The target was the CARD domain of mouse NACHT, LRR and PYD domains-containing protein 1b, allele 1.

Target sequence (residues cited without a prefix): HFMDQHREQLVARVTSVDPLLDKLHGLVLNEESYEAVRAENTNQDKMRKLFNLSRSWSRACKDLFYQALKETHPHLVMDLLEKS

Starting antibody Fv (heavy chain H:, light chain L:, each numbered sequentially): VH: EVQLLESGGGLVQPGGSLRLSCAASGFTYDDYDDSWVRQAPGKGLEWVSSITDSSGSTYYADSVKGRFTISRDNSKNTLYLQMNSLRAEDTAVYYCAREYDPEGSFEKFEIVWGQGTTVTVSS VL: QAVLTQPASLSASPGASASLTCTLRSGINVGRKLIYWYQQKPGSPPQYLLRYFSDSLKQQGSGVPSRFSGSKDASANAGILLISGLQSEDEADYYCMILDINNYVFGGGTKLTVL

Backbone model:
């Protein structure tokens, strides 16, 4: 999946993490998971926590993450698709 | 050409058990999400259970939780559904379905269905 | 109260368009759901048609004609399957499905008759 293929790049380059989490809240993240990720101190640690939670996601959940990422970081998504 | 073929259906008494198999062939990827979907005679489709490829996480409809167990043996390319404590309302054709996206990009997503196997639970 | 509601039957003429609705129950926002559509002919397993989240995030199954398309009607809280240029072979049962977190839920299905 796109998110799994690009884990390292997404951890390094996603900067608007809280807006991304807000789109995922109630979509693929329940309240407990949302709060746990949001509580991390850095963008990188938030993204690492999010990826750890994603290990149990279905493909459909990962597709919805891709949509949220495309809406919040469209140029990052476009760059990673061109390199893949 | 990809194919899924279910087997193991049959007639069983209430309270009995049955194990369904779904043999997969022609798939060249290792990253699949698999599901069981059933259809009672003259009725619509009902999702039963799913298993993710990445972690092997399993999910179940409320109507079957605690009674059914989904599993997958990748060395045999076979999906299973162990059905215990069967009830008359479990009577249905059971389909396996496989979701795959060879590029992980949303755009080449496919779902392949098997032909179904019939389970009859006589009351 | 069913999670997804589809009308039991719909009729349309050859060459016309059919608009099949999949209404989500109150409390579930169609704008936040990926809607899957399937076709099933008598005696056959279902076939995947398409999935739709938005105009920028949608996907057509391999070999599915472009006259099949998905959309959403936010005011009706519904997913829509549009079939244009109806042909006799489009007569079938049509099911919608959503992912509710990690659980899939099907609608009751619509029998489309092409008269």
């Amino acid at each position: 999946h796109f998110m799994d293929q690009h884990r390292e790049q997404l951890v390094a380059r996603v900067t608007s993490v809280d807006p991304l989490l807000d789109k995922l809240h109630g979509l693929v993240l329940n309240e407990e998971s949302y709060e746990a990720v949001r509580a991390e101190n850095t963008n990188q640690d938030k993204m690492r926590k999010l990826f750890n939670l994603s290990r149990s996601w279905s493909r459909a959940c990962k597709d919805l993450f891709y949509q949220a990422l495309k809406e919040t970081h469209p140029h990052l998504v476009m760059d990673l698709l061109e390199k893949s | 050409e990809v194919q899924l073929l279910e087997s193991g259906g049959g007639l069983v008494q209430p309270g009995g058990s049955l194990r369904l198999s779904c043999a997969a062939s022609g798939f060249t990827y290792d990253d699949y999400d698999d599901s069981w979907v059933r259809q009672a005679p003259g009725k619509g489709l009902e999702w039963v259970s799913s298993i993710t490829d990445s972690s092997g996480s399993t999910y179940y409809a409320d109507s079957v939780k605690g009674r059914f167990t989904i599993s997958r043996d990748n060395s045999k390319n076979t999906l299973y559904l162990q059905m215990n404590s069967l009830r008359a309302e479990d009577t249905a054709v059971y389909y396996c379905a496989r979701e795959y996206d060879p590029e992980g990009s949303f755009e080449k997503f496919e779902i392949v269905w098997g032909q179904g196997t019939t389970v009859t639970v006589s009351s | 109260q069913a999670v997804l509601t589809q009308p039991a039957s719909l009729s349309a003429s050859p060459g016309a368009s059919a608009s099949l609705t999949c209404t989500l129950r109150s409390g579930i926002n169609v704008g936040r759901k990926l809607i899957y559509w399937y076709q099933q002919k008598p005696g056959s397993p279902p076939q995947y048609l398409l999935r739709y989240f938005s105009d920028s995030l949608k996907q057509q199954g391999s070999g599915v004609p472009s006259r099949f398309s998905g959309s959403k009607d936010a005011s009706a809280n519904a997913g829509i399957l549009l079939i244009s240029g109806l042909q006799s072979e489009d007569e079938a049962d049509y099911y919608c499905m959503i992912l509710d977190i990690n659980n899939y839920v099907f609608g009751g299905g619509t029998k489309l008759t092409v008269l």

Nothing here was measured; every structure and every effect on binding was predicted.

Variant 1 made the edit H:Y100->E in CDR-H3. The starting design had no reliable placement on the target, so the tyrosine's contacts were unknown. For this edit, predicted binding was about steady. The placement stayed uncertain, and the starting design remained the incumbent, the best design so far.

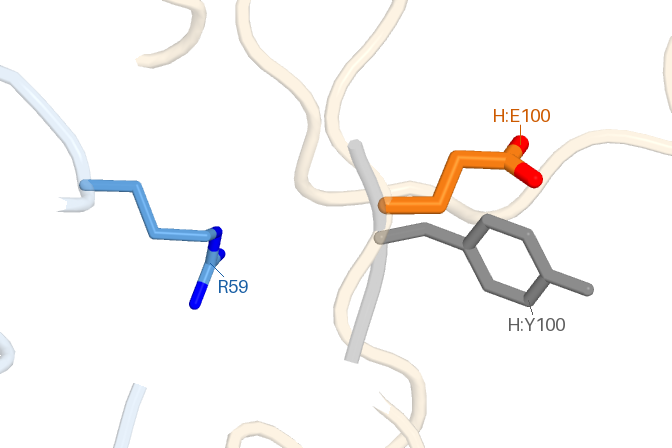
H:Y100->E with target R59, showing the old side chain in gray, the new one in orange and the target residue in blue. Each close-up shows one of several predicted models, with close polar atoms joined by dashes; some don't hold up in repeat predictions, and the text doesn't count them.

Variant 2 combined H:S54->F in CDR-H2 with H:G104->Y in CDR-H3, neither site having assignable contacts. When these aromatics were introduced, the modelled complex was weaker. No trustworthy pose emerged to explain why, and both edits were dropped.

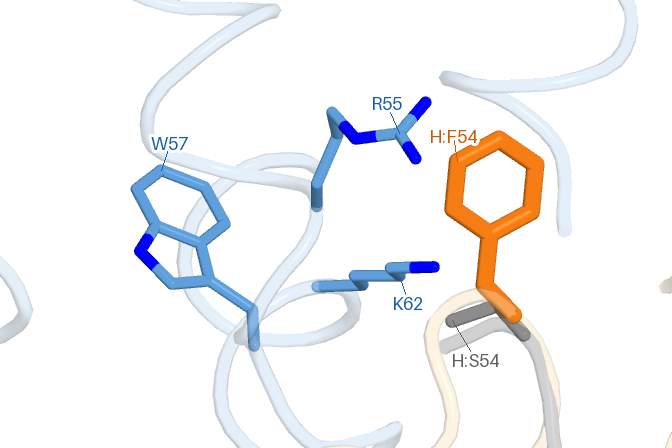
H:S54->F with target R55, W57 and K62.

Variant 3 made L:N102->M in CDR-L3, where the asparagine's partners were likewise unknown. Little or no effect on affinity was expected. The binding geometry remained unresolved, and the incumbent stood.

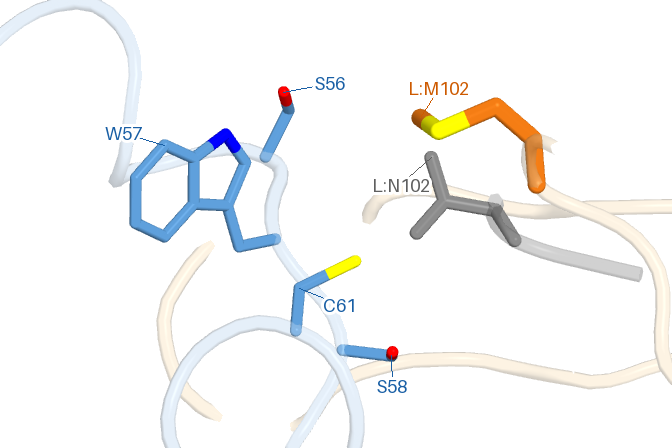
L:N102->M with target S56, W57, S58 and C61.

Variant 4 paired H:T52->I and H:S55->D in CDR-H2, still without known contacts. On evaluation, it was predicted to bind slightly more strongly than the incumbent, and replaced it. A credible pose appeared, with H:I52 against S58 and H:D55 against R55 and S56. An acid beside R55 plausibly helped settle the loop, although the two edits were not separated.

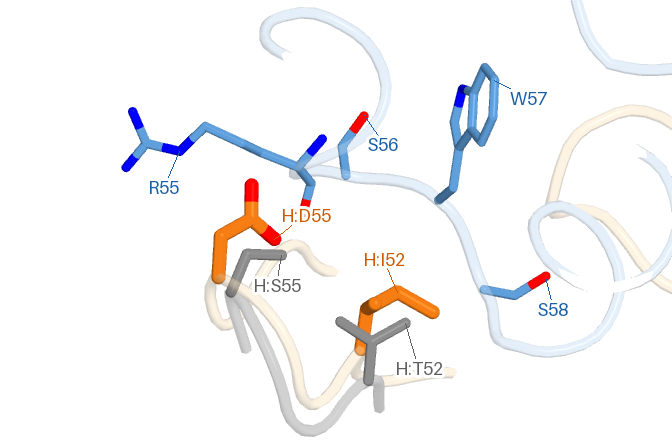
H:T52->I and H:S55->D with target R55, S56, W57 and S58.

Variant 5 made H:E110->I in CDR-H3 and L:I101->F in CDR-L3. The glutamate had no lasting target contact, and the isoleucine only grazed L27. Here the edits raised predicted binding, and both were kept. H:I110 stayed off the target, while L:F101 lay along the loop from G26 to N30. Broader hydrophobic coverage of that loop was the likeliest explanation, though the heavy-chain edit may have contributed.

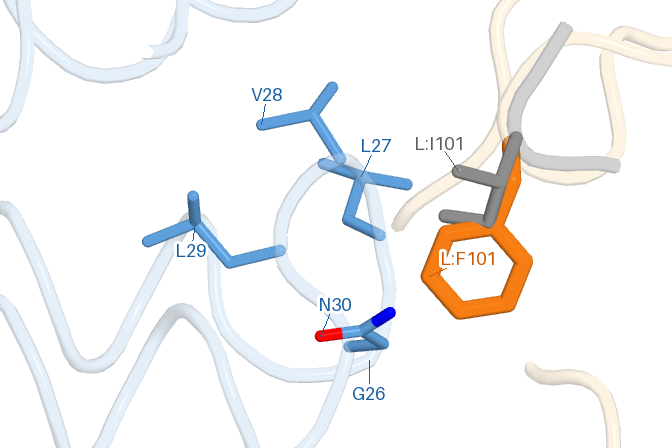
L:I101->F with the target loop from G26 to N30.

Variant 6 made H:D55->G and L:F101->M, replacing the residues that rested on R55 and S56 and on the G26 to N30 loop, respectively. For this pair, computed binding was lower, and the incumbent stayed. The pose became uncertain again. Either edit could have removed an anchor, and this variant alone could not say which.

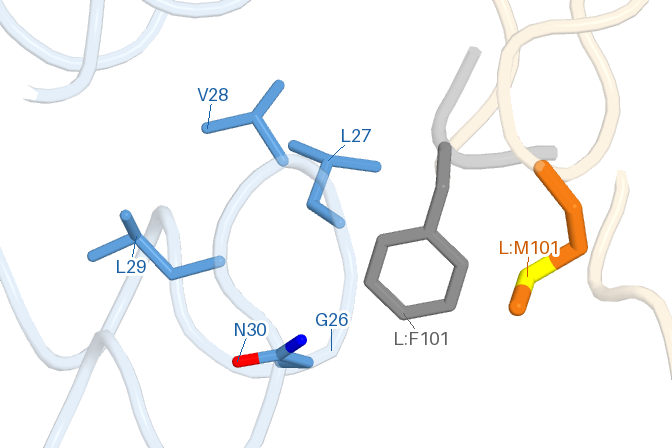
L:F101->M with target G26 through N30.

Variant 7 made H:F109->P in CDR-H3 and L:N103->L in CDR-L3, where neither old residue consistently touched the target. With these introduced, the complex was predicted to be tighter, and the variant became the incumbent. The new residues made no lasting contact either. Elsewhere, H:F106 settled against target H1 and F2, and H:E99 approached the like-charged D63. L:R32 and L:K33 left L27, and L:F53 left Q67. The gain was probably indirect, perhaps through reshaped binder loops.

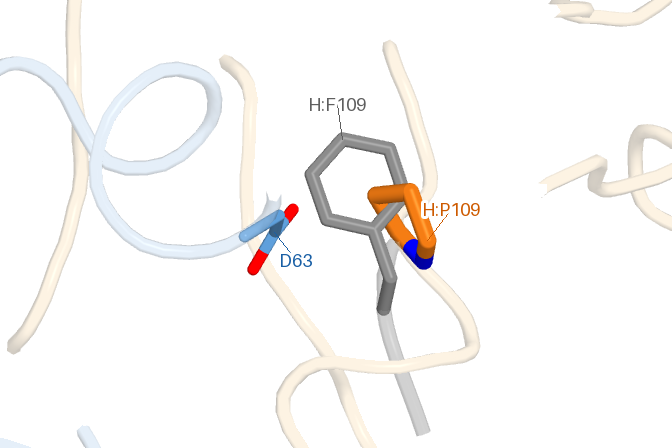
H:F109->P with target D63.

Variant 8 made H:P102->K and H:K108->N, at CDR-H3 sites without stable contacts, plus L:N102->H, where asparagine hydrogen-bonded to the S58 backbone. The predicted effect on affinity was beneficial, and all three were carried forward. The heavy-chain sites stayed unengaged, and L:H102 only brushed S56, W57 and C61. The salt bridge to R59 passed from H:D31 to H:D101, possibly a better arrangement, but no single edit could be credited.

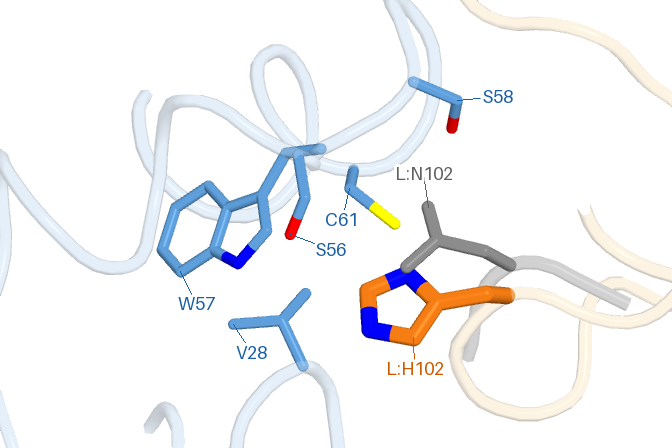
L:N102->H with target V28, S56, W57, S58 and C61.

Variant 9 made L:I28->L at a CDR-L1 position that did not engage the target. It was evaluated as binding about as strongly as the incumbent in the prediction, and was not kept. The leucine also stayed clear. Contacts shifted elsewhere, with L:R32 replacing L:F53 on L27, for example, apparently to no net effect.

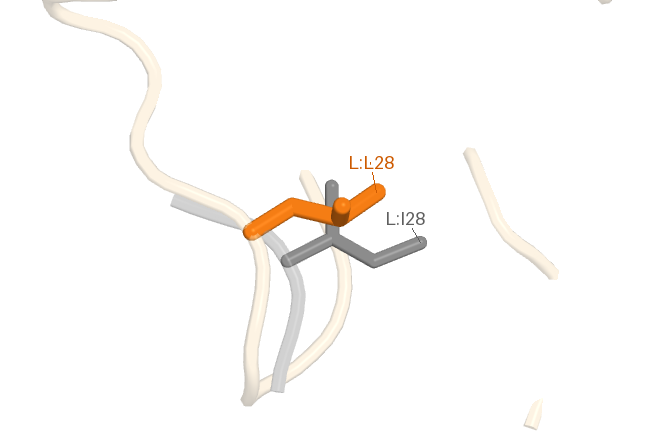
L:I28->L, with no target residue near enough to draw.

Variant 10 made L:L57->F in CDR-L2 and L:H102->L. The old leucine lay against Q67, and the histidine lightly touched S56, W57 and C61. Here the edits slightly lowered modelled binding and were discarded. L:F57 covered D63, L64 and Q67, L:L102 met W57, and H:E107 hydrogen-bonded to Y66, but L:S56 lost its hydrogen bond to Q67. The added hydrophobic contact seemingly did not repay the loss of that bond or of the histidine.

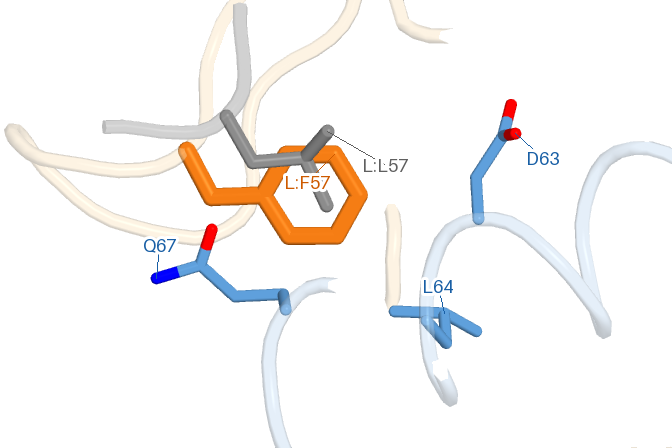
L:L57->F with target D63, L64 and Q67.

Variant 11 made H:D101->Q in CDR-H3, replacing the salt-bridge partner of R59. For this edit, expected binding was roughly unchanged, and the incumbent remained. The glutamine hydrogen-bonded to R59, while H:D33 stopped packing against that arginine. A neutral polar partner apparently could stand in for the charge.

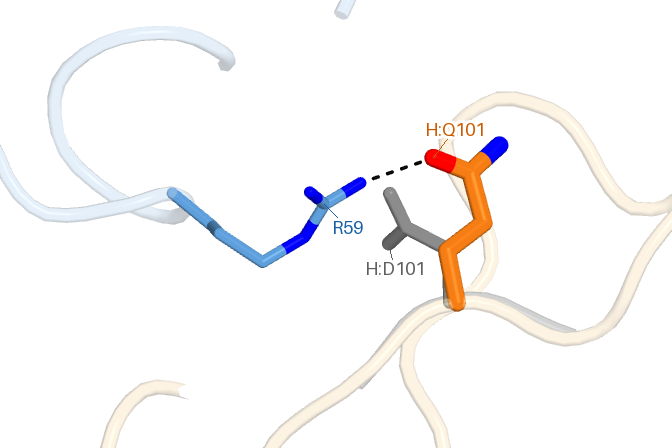
H:D101->Q with target R59.

Variant 12 made H:Y100->D and the framework edit L:R51->Y. The tyrosine had skimmed R59, and the arginine had formed a salt bridge with D63. When both edits were introduced, the predicted complex was far weaker, and neither was kept. H:D100 had no stable contact, L:Y51 offered D63 only a hydrogen bond, and H:D33 lost its packing on S58 and R59, although other CDR-H3 residues reached R59. Removing the countercharge to D63 while adding acid to an already acidic loop was a likely cause, with each edit's share unknown.

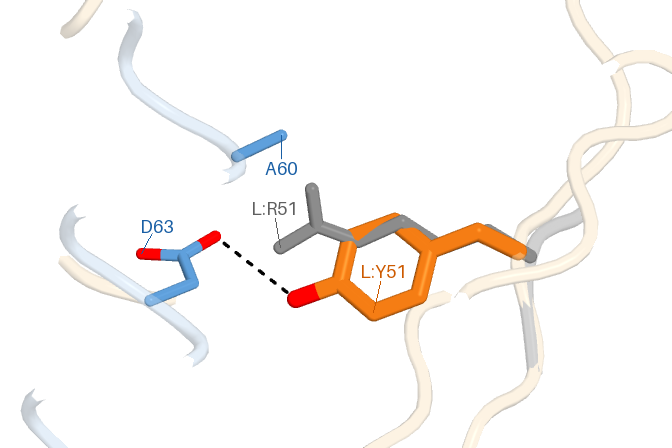
L:R51->Y with target A60 and D63.

Variant 13 made H:E107->Q in CDR-H3 and L:L99->F in CDR-L3, whose old side chains leaned on Y66 and A60, respectively. The computed effect on affinity was detrimental, so the incumbent held. H:Q107 added hydrogen bonds to D63, and L:F99 spread over A60, C61 and L64. However, L:F101 lost N30 and H:D33 lost S58. The larger ring may have displaced its neighbours, though its effect was not isolated.

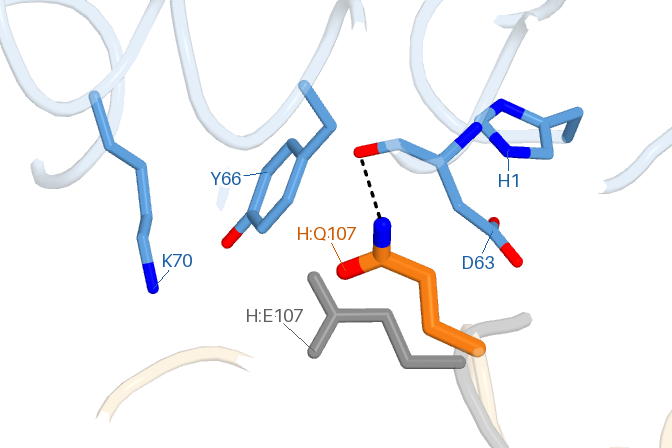
H:E107->Q with target H1, D63, Y66 and K70.

Variant 14 made H:S54->G, removing a serine that hydrogen-bonded to the R55 backbone. On evaluation, this binder was predicted to bind slightly more strongly, and it became the incumbent. The glycine hardly touched R55, but neighbouring H:D55 gained a backbone-to-backbone hydrogen bond with it. Glycine's conformational freedom probably let the two main chains align.

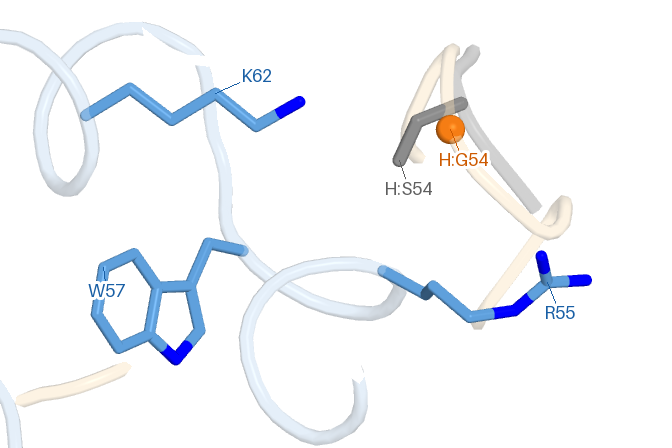
H:S54->G with target R55, W57 and K62.

Variant 15 made H:E103->D at a CDR-H3 site with no persistent contact. Here the edit kept predicted binding about steady and was not adopted. The shorter acid also missed the target, which probably explained the indifference, although H:I52 and L:H102 both gained contact with W57.

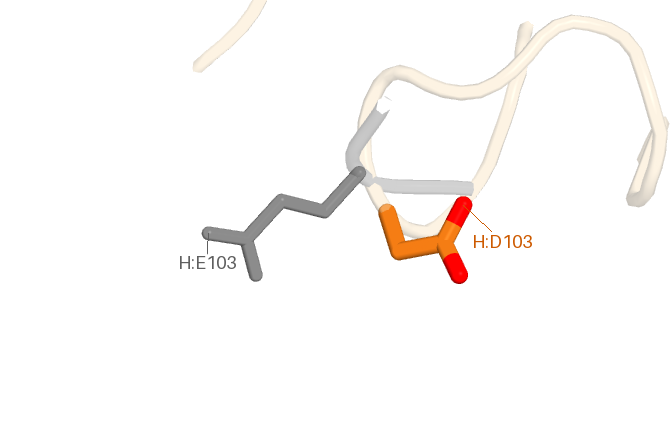
H:E103->D, with no target residue within drawing range.

Variant 16 made L:F101->M alone, where phenylalanine covered G26 through N30. For this edit, modelled binding was slightly higher, and it was kept. Methionine covered the same stretch, while L:H102 gained packing and a hydrogen bond to the backbone at V28. H:E107 also drew near the like-charged D63. The flexible side chain may have given the histidine room. In hindsight, H:D55->G was the likelier liability in variant 6, though the background had since changed.

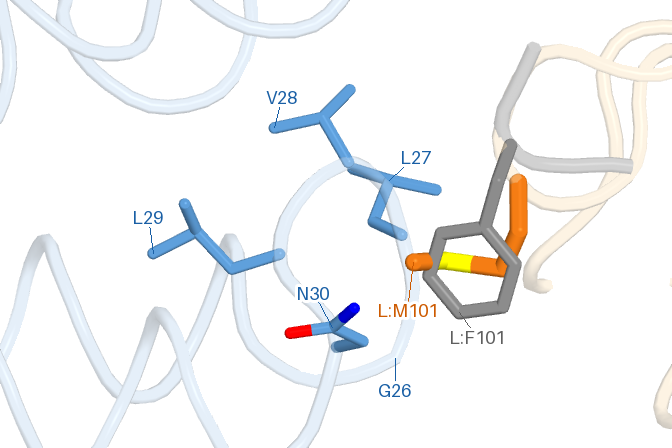
L:F101->M beside target G26, L27, V28, L29 and N30.

Variant 17 made H:I52->T, L:L57->F and L:M101->L, at residues touching S58, Q67 and the G26 to N30 loop, respectively. With all three introduced, the computed complex was essentially no different, and the incumbent stayed. H:T52 retained S58, L:F57 added D63 and L64, and L:L101 lost L27 and L29. H:D53 gained a salt bridge to R59, while L:H102 no longer packed against V28. Gains and losses may have cancelled.

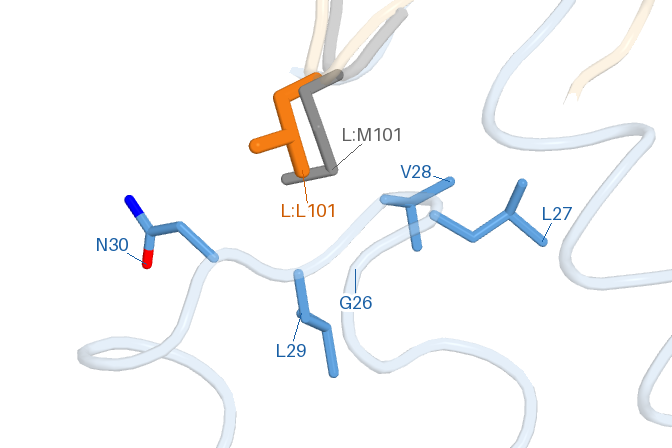
L:M101->L with target G26 through N30.

Variant 18 made the reversions H:N108->K and L:H102->N. H:N108 had no regular partner, while the histidine hydrogen-bonded to the V28 backbone and sat against V28, W57 and C61. The predicted effect on affinity was detrimental, and the pair was dropped. H:K108 stayed unengaged, L:N102 hydrogen-bonded to S58 instead, and L:M101 lost L27 and V28. A looser hold on that loop was the plausible reason, though the lysine could not be excluded.

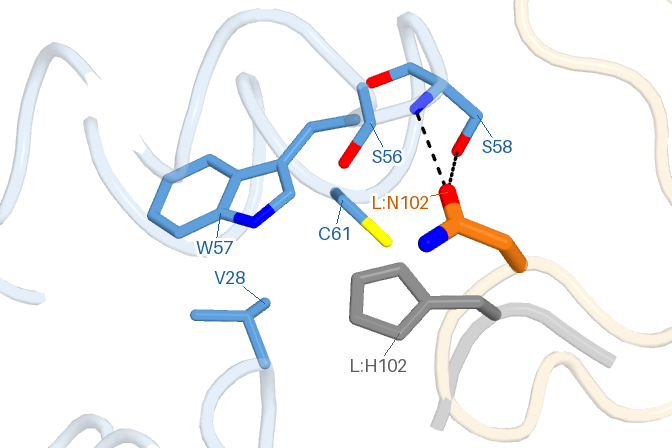
L:H102->N with target V28, S56, W57, S58 and C61.

The best design overall was variant 16, with a confidently modelled interface and far better predicted binding than the start: VH: EVQLLESGGGLVQPGGSLRLSCAASGFTYDDYDDSWVRQAPGKGLEWVSSIIDGDGSTYYADSVKGRFTISRDNSKNTLYLQMNSLRAEDTAVYYCAREYDKEGSFENPIIVWGQGTTVTVSS VL: QAVLTQPASLSASPGASASLTCTLRSGINVGRKLIYWYQQKPGSPPQYLLRYFSDSLKQQGSGVPSRFSGSKDASANAGILLISGLQSEDEADYYCMILDMHLYVFGGGTKLTVL

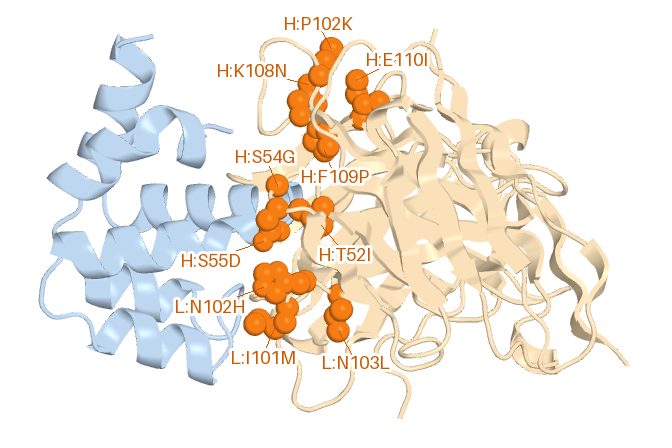
The final complex, with the target pale blue, the binder pale orange and side chains that differ from the start as orange spheres.

The predictions favored a binder that held both the G26 to N30 loop and the stretch from R55 to Q67. The loop suited a sizeable hydrophobic residue at L:101, with methionine slightly ahead of phenylalanine. Histidine at L:102, spanning V28, W57 and C61, also appeared useful, though it was never tested alone. Near R55, the favored combination was glycine at H:54 and aspartate at H:55, while H:52 reached S58 as either isoleucine or threonine.

R59 accepted an acid or a neutral amide at H:101, supported by H:D31 and H:D33, and D63 appeared to want the positive charge of L:R51. Hydrophobic packing came from H:F106 on target H1, F2 and Y66, L:F53 on L27 and L64, and L:L99 on A60 and C61. The retained H:K102, H:N108, H:P109, H:I110 and L:L103 made no lasting contact, so any benefit was probably indirect.

On the evidence of paired edits, the predictions argued against losing L:R51 while adding acid at H:100, against glycine at H:55, and against phenylalanine at H:54 or L:99. Extra local contact did not reliably improve predicted binding when established contacts were lost elsewhere.